Side-chain chemistry at an antibody interface with serine acetyltransferase

This site on a serine acetyltransferase from the Terrabacteria group posed a problem of mixed chemistry. Formed mostly from loops, it combined carboxylates, lysines and nonpolar side chains, so a binder had to cover hydrophobic surface while compensating polar groups for the water they lost. All structures and binding outcomes described here were computed, and none was tested experimentally. The binder was an antibody Fv, numbered sequentially along each chain.

Target sequence: MFNRLKEDIDNIMHKDPAIKSVMEVILYPSIHALLFHKVSHKLYKAKLYFLARLISQISRFLTGIEIHPGALIGRRVFIDHGMGVVIGETAEIGDNVTIYHGVTLGGVGTEQGKRHPSIGDNVIIGAGAKILGPIEIGENSKIGANSVVLKSVPKNKTVVGIPGKILEDII

Starting design: VH: QVQLVQSGAEVKKPGASVKVSCKASGYKFTRYYIHWVRQAPGQGLEWMGRINAYDGDTKYAPRLQDRVTMTRDTSTSTVYMELSSLRSEDTAVYYCARGRATTINYWGQGTTVTVSS VL: DVVMTQSPLSLPVTLGQPASISCKSSQSLVLDGVFTYVNWFQQRPGQSPRRLIYEVSNRDSGVPDRFSGSGSGTDFTLKISRVEAEDVGVYYCMQSTYLPQTFGQGTRLEIK

The predicted pose of the binder on its target:
């Protein structure tokens, strides 16, 4: 836990050039939302679903970031600004991922099981993007602001638009 | 390079159990599911279930859920599938395969399990 | 369970000619009006299956562009624009929209 917290603090320091001291990290909703999620996720794994959701909702109230207790979140994830971010129950987020405000990792279908996206390592998700369904966003890919992504994205690609399309086919 | 290497062929009697291993390499083991798919001689493919390598969560095919158990060991990057109360119709090649929830993209070499009296 | 029905089950084809394999599901595979998860696999003689197509129409990396997938609702098709000798094998569709995931019976492609 403490090593992961240190990684998250160091990651915020690295990714946000506006920071002047480590004490400013205390002001970042990202660090608080991730800490609350560690607790809510442990409760979720212990099948204490009501308490897990309660902790998650307290976190949402305090940070503007909604992370379902079931979500799997990797190391050095940065949720920049954070207001209006929603991360669903079966979402999986890799390492070194950056998520801007207003991003939705949304689910589809009514069947129990994987309904939400899997985000590869080093992915950057622009503000307001909607990534929906049990699709994969390949590592090192970039999702443009306000894009609506409904299909899996290979690694090392940039996606823009509504619906999201791979940019490499555009001169 | 993604590799899934399975344990060797087995011959079992009816009523016994078999445990097949699947060792993964070349990727972050905990980021993916391992599916198990079997193929009886001269027949098509049958999905048996999947395990999330991250937390060990499993989903089994309803036909098999009372007899199949899948486990994983993150320290060795290995998944195990155990099928109990073996019958002759369980004679098949058993594949492990890496995937996500909606697709399978890398397959092991297969393990032949023969159930005969 | 969703039943996936392939046709034909045996497909003899002349080299260089097109081939088409149909896969029909027992129920619609469309979630929320938008999402469909149908895969196509190739199993060459004596080998493990290999993914060709995922999400109905997305070609896997390293798969020749003569392979294409299409379809919607209950009807899905794998097409090979020009069959080559290396294409011999059995082709399976698989739906993964609903649990349990289910395969078609397979289509054996052979060169005439």
């Amino acid at each position: 836990m403490f090593n992961r917290l240190k990684e998250d603090i160091d990651n915020i320091m690295h990714k946000d050039p506006a920071i002047k001291s480590v004490m400013e990290v205390i002001l970042y909703p990202s660090i608080h939302a991730l800490l609350f999620h560690k607790v809510s996720h442990k409760l979720y794994k212990a099948k204490l679903y009501f308490l897990a959701r309660l902790i998650s909702q307290i976190s949402r109230f305090l940070t503007g970031i909604e992370i379902h207790p079931g979500a799997l979140i990797g190391r050095r994830v940065f949720i920049d600004h954070g207001m209006g971010v929603v991360i669903g129950e079966t979402a999986e987020i890799g390492d070194n991922v950056t998520i801007y405000h207003g991003v939705t990792l949304g689910g589809v279908g009514t069947e129990q099981g994987k309904r939400h996206p899997s985000i590869g390592d080093n992915v950057i998700i622009g503000a307001g993007a909607k990534i929906l369904g049990p699709i994969e966003i390949g590592e090192n890919s970039k999702i443009g602001a306000n894009s609506v992504v409904l299909k899996s994205v290979p690694k090392n690609k940039t996606v823009v638009g509504i619906p999201g399309k791979i940019l490499e086919d555009i001169i | 390079q993604v590799q899934l290497v399975q344990s060797g062929a087995e011959v079992k009697k009816p009523g016994a159990s078999v445990k097949v291993s699947c060792k993964a390499s070349g990727y972050k083991f905990t980021r993916y599911y391992i599916h198990w798919v079997r193929q009886a001689p001269g027949q098509g493919l049958e999905w048996m279930g999947r395990i999330n390598a991250y937390d060990g969560d499993t989903k089994y095919a309803p036909r098999l859920q009372d007899r199949v158990t899948m486990t994983r060991d993150t320290s060795t990057s290995t998944v195990y599938m155990e099928l109990s109360s073996l019958r002759s119709e369980d004679t098949a090649v058993y594949y492990c395969a890496r995937g996500r929830a909606t697709t399978i993209n890398y397959w092991g070499q297969g393990t032949t399990v023969t159930v005969s009296s | 369970d969703v039943v996936m029905t392939q046709s034909p089950l045996s497909l003899p084809v002349t080299l260089g000619q097109p081939a088409s394999i149909s896969c029909k599901s027992s129920q619609s595979l469309v979630l929320d009006g938008v999402f469909t998860y149908v895969n196509w696999f190739q199993q060459r003689p004596g080998q493990s299956p290999r993914r060709l197509i995922y999400e109905v129409s997305n070609r896997d990396s390293g798969v020749p562009d003569r392979f294409s997938g299409s379809g919607s609702g209950t009807d899905f098709t794998l097409k090979i624009s020009r069959v080559e000798a290396e294409d011999v094998g059995v082709y399976y569709c698989m739906q993964s929209t609903y649990l349990p995931q289910t395969f078609g019976q397979g289509t054996r492609l052979e060169i005439k």

Each variant was built on, and compared with, the best design so far, termed the incumbent.

With heavy-chain K28→H, predicted binding fell far below that of the starting design. The lysine had formed salt bridges with target D95 and D121, whereas the variant could not be placed reliably on the target. Histidine, shorter and mostly neutral, was probably a poor partner for these carboxylates.

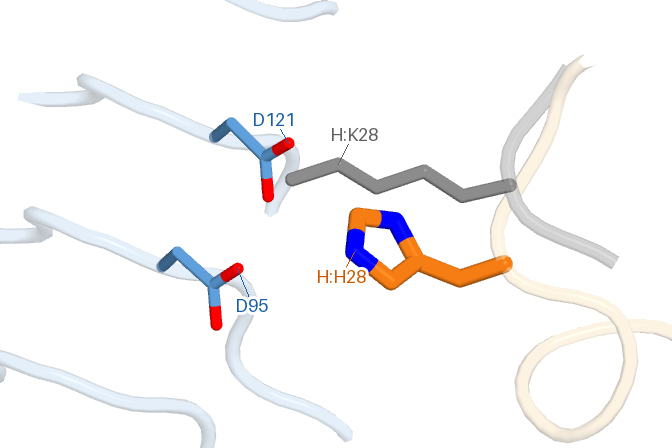
Heavy-chain K28→H is shown with target D95 and D121, with the old side chain gray, the new one orange and target residues blue. In every panel, a dashed line is a polar contact in that particular model; only those that persist from model to model count as bonds in the text.

Against the starting design, light-chain Y37→F won on predicted binding and became the incumbent. The ring kept its contact with target P134 and added I135, while light-chain L99 met target Q112. Removing the hydroxyl plausibly suited this nonpolar surface.

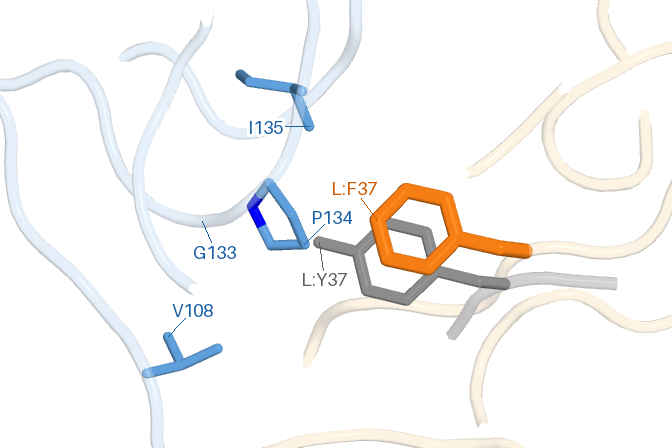
Light-chain Y37→F is shown with target V108, G133, P134 and I135.

Once heavy-chain R100→L and A101→V were made, the binder was expected to grip about as tightly as the incumbent, which was retained. Leucine gave up salt bridges with target E92 and E136 and contact with S118, but still lay against E136. Valine, like alanine, touched target K114. The contacts did not explain why losing the charge was tolerated.

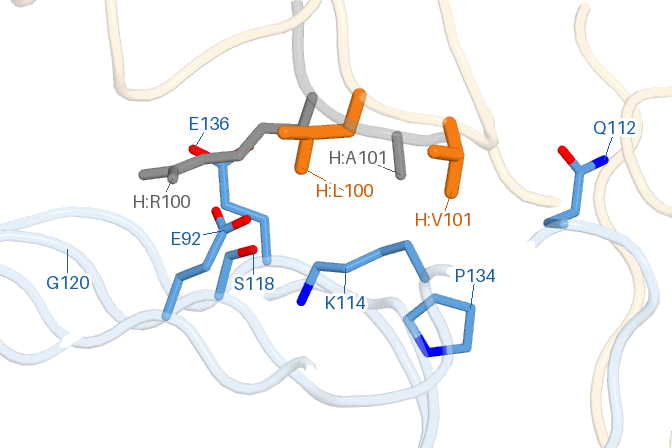
Heavy-chain R100→L and A101→V are shown with target E92, K114, S118 and E136.

The variant combining heavy-chain R100→V with light-chain F37→Y was predicted to perform far worse than the incumbent. No dependable bound arrangement emerged. It removed the charge that had paired with target E92 and E136 and restored a hydroxyl near P134, but this comparison could not apportion the loss.

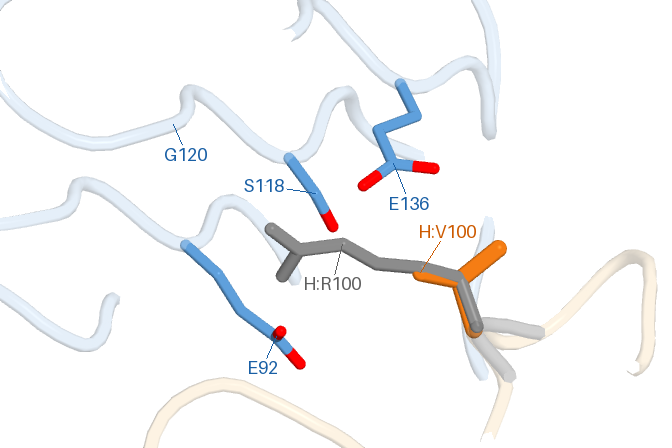
Heavy-chain R100→V is shown with target E92, S118 and E136.

Light-chain F37→L lowered predicted binding relative to the incumbent. Leucine reached target P134 but no longer I135. Heavy-chain R100 also lost target E92, heavy-chain T102 lost target P134, and light-chain L99 lost target Q112, suggesting that the branched side chain unsettled the wider interface.

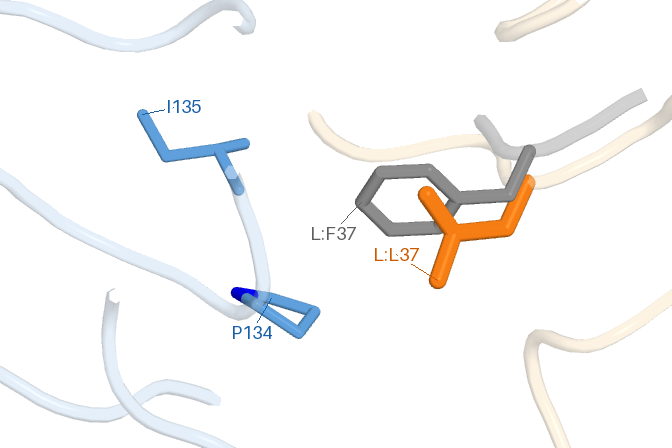
Light-chain F37→L is shown with target P134 and I135.

Against the incumbent, light-chain F37→A likely tied on modelled binding, and it was not kept. Alanine made no lasting target contact. Light-chain F35 shifted from target L132, G133 and L150 onto P134, and light-chain V34 reached target V108, a rearrangement that may have compensated for the missing ring.

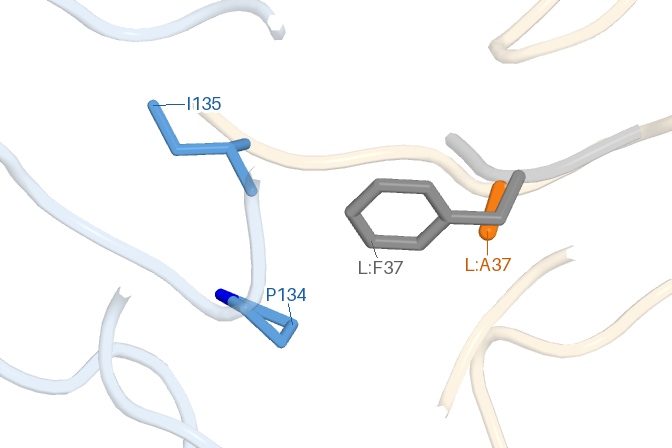
Light-chain F37→A is shown with target P134 and I135.

With heavy-chain T102→M and light-chain S96→G in place, the binder was predicted to grip more tightly than the incumbent, and both were carried forward. Methionine kept the contact with target P134 and extended to Q112. Where serine had only grazed that glutamine, glycine made a backbone hydrogen bond to it, and heavy-chain R50 gained a hydrogen bond to it too. Enclosing target Q112 probably helped, although neither substitution could be credited alone.

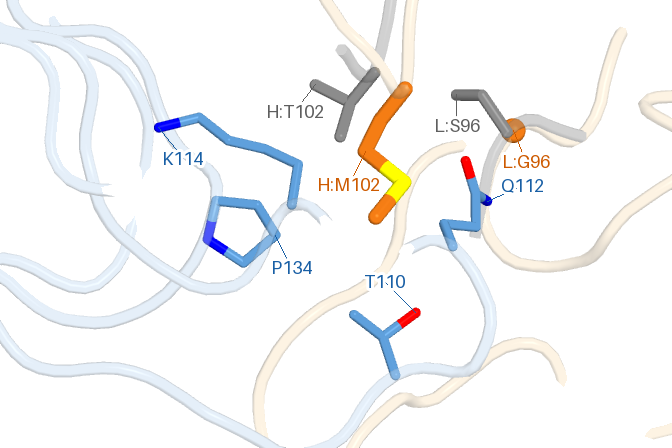
Heavy-chain T102→M and light-chain S96→G are shown with target T110, Q112, K114 and P134.

The light-chain E55→R variant performed far worse than the incumbent in the predictions. Glutamate had rested against target S152 and hydrogen-bonded to its side chain and backbone; with arginine, no credible complex was obtained. Replacing an acceptor with a longer, positive donor probably broke these bonds, and nearby target K151 may have added repulsion.

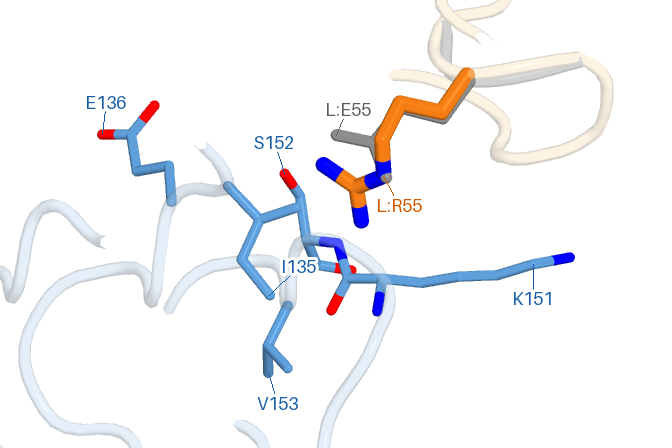
Light-chain E55→R, laid onto the earlier design's pose, is shown with target E136, K151 and S152.

Heavy-chain R50→H together with light-chain F35→I brought computed binding below the incumbent's. Histidine only brushed target Q112, to which arginine had hydrogen-bonded. Phenylalanine had covered target V108, L132, G133, I135 and L150, whereas isoleucine retained only I135, which light-chain F37 ceased to touch. Either the polar or the nonpolar losses could have been responsible.

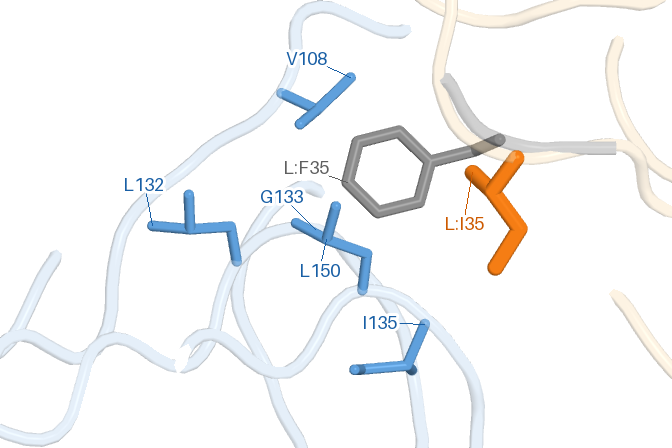
Light-chain F35→I is shown with target V108, L132, G133, I135 and L150.

Against the incumbent, heavy-chain R100→H with light-chain D32→F lost heavily on predicted binding. Histidine touched and hydrogen-bonded to target E136, but the salt bridges with E92 and E136 disappeared. Phenylalanine kept the aspartate's contact with target V108 and added G109. Although heavy-chain Y33 and N52 gained hydrogen bonds to target E92, heavy-chain R50 and M102 released target Q112, and heavy-chain K28 approached the like charge of target R76. These scattered changes suggested a less favorable seating of the heavy chain.

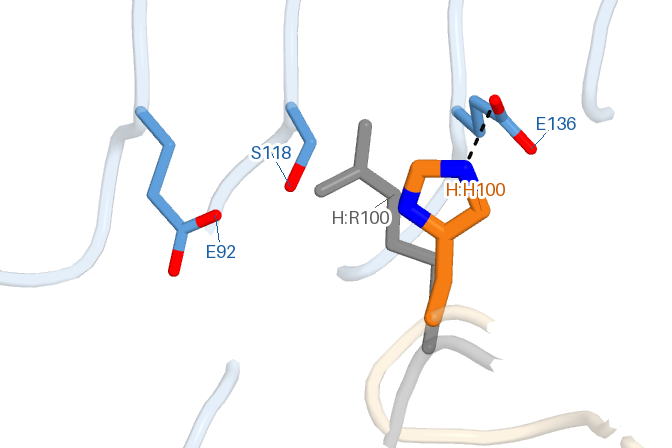
Heavy-chain R100→H is shown with target E92, S118 and E136.

After light-chain G96→T, the expected grip was about that of the incumbent, so glycine stayed. The backbone hydrogen bond to target Q112 survived and therefore did not require glycine. Light-chain Y98 met target E111 and light-chain Q101 hydrogen-bonded to target Q112, perhaps offsetting the lost salt bridge between heavy-chain R100 and target E92.

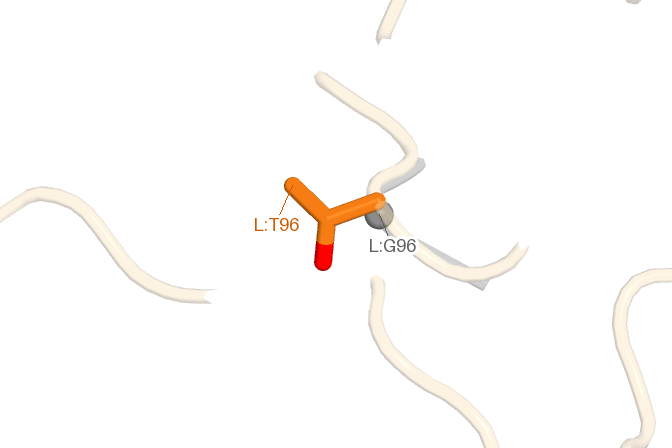
Light-chain G96→T is shown, with no target residue close enough to be drawn.

The light-chain F37→Y variant was computed to perform worse than the incumbent. Tyrosine retained target P134 but lost I135, and light-chain L31 parted from target V108. This agreed with the earlier inference that a hydroxyl was unwelcome here.

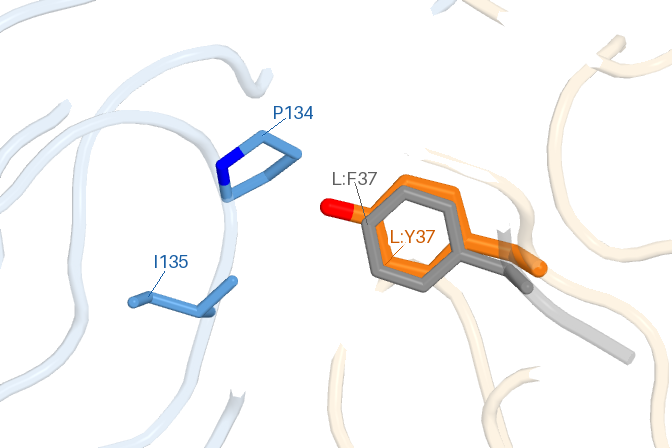
Light-chain F37→Y is shown with target P134 and I135.

With light-chain Y54→P and L99→K, predicted binding was down from the incumbent. The framework tyrosine had skimmed target S152 and P154 and the leucine had rested on Q112; neither replacement held a steady contact. Light-chain N58 gained a hydrogen bond to the target S152 backbone, but heavy-chain R31 lost its salt bridge with target D121, and heavy-chain R50 its hydrogen bonds to target Q112. Backbone restriction by proline or the new charge could have contributed.

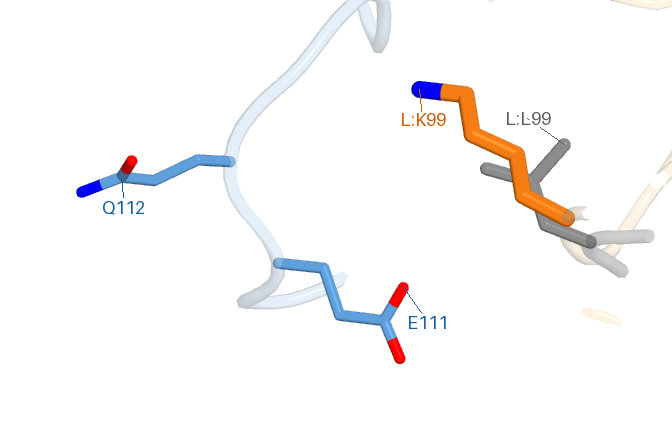
Light-chain L99→K is shown with target E111 and Q112.

Against the incumbent, heavy-chain Y54→E with light-chain N58→S won on modelled binding, and both were adopted. Glutamate stayed against target L72 but lacked the tyrosine's hydrogen bond to target H41. Serine exchanged a glancing contact with target S152 for one with K151, to which light-chain S57 now hydrogen-bonded. That bond may have helped, as might a negative charge near target K45, although the glutamate showed no salt bridge and the substitutions were not separated.

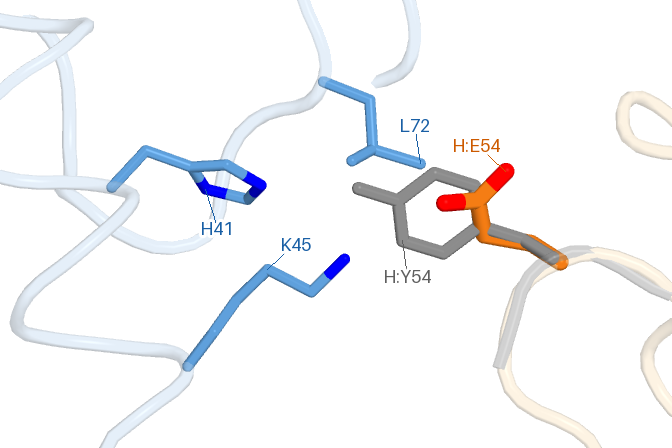
Heavy-chain Y54→E is shown with target H41, K45 and L72.

Once heavy-chain R100→V was made, the binder was expected to hold the target more loosely than the new incumbent. The salt bridges with target E92 and E136 gave way to a marginal contact with E136, and light-chain V34 lost target L150. Valine probably lacked both the charge of arginine and the reach that had kept leucine against target E136.

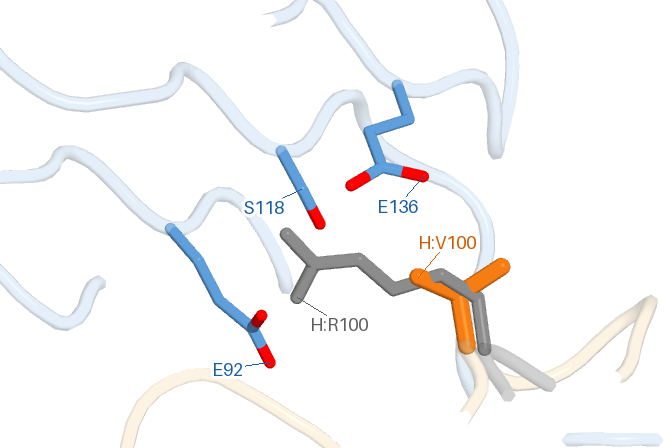
Heavy-chain R100→V is shown with target E92, S118 and E136.

The best design overall carried heavy-chain Y54→E and T102→M with light-chain Y37→F, N58→S and S96→G. It ranked far above the starting design in predicted binding, and its interface was modelled with confidence.

Final design: VH: QVQLVQSGAEVKKPGASVKVSCKASGYKFTRYYIHWVRQAPGQGLEWMGRINAEDGDTKYAPRLQDRVTMTRDTSTSTVYMELSSLRSEDTAVYYCARGRAMTINYWGQGTTVTVSS VL: DVVMTQSPLSLPVTLGQPASISCKSSQSLVLDGVFTFVNWFQQRPGQSPRRLIYEVSSRDSGVPDRFSGSGSGTDFTLKISRVEAEDVGVYYCMQGTYLPQTFGQGTRLEIK

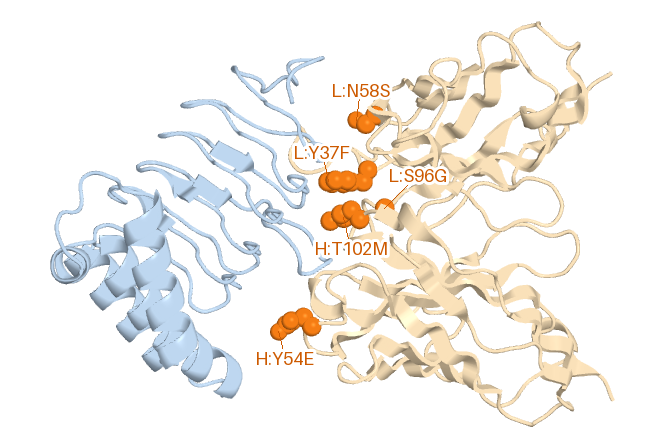
The final complex is shown with the target pale blue, the binder pale orange and side chains that differ from the start as orange spheres.

Taken together, the predictions favored long, positive side chains opposite the target's carboxylates: heavy-chain K28 and R31 at target D95 and D121, and heavy-chain R100 at target E92 and E136. Of these binder residues, R31 was never varied, and leucine could replace R100 when accompanied by A101→V. Over the nonpolar target surface of V108, L132, P134, I135 and L150, they favored light-chain F35 and F37, although alanine was tolerated at the latter. They also favored an acceptor, light-chain E55, at target S152, and the enclosure of target Q112 by heavy-chain R50 and M102, light-chain L99 and the backbone at light-chain positions 96 and 97. Heavy-chain E54 and light-chain S58 were supported only as a pair.

The predictions argued against histidine at heavy-chain position 28, valine at heavy-chain position 100, tyrosine or leucine at light-chain position 37, and charge reversal at light-chain position 55. Less directly, they disfavored combinations that removed the hydrogen bonds between heavy-chain R50 and target Q112.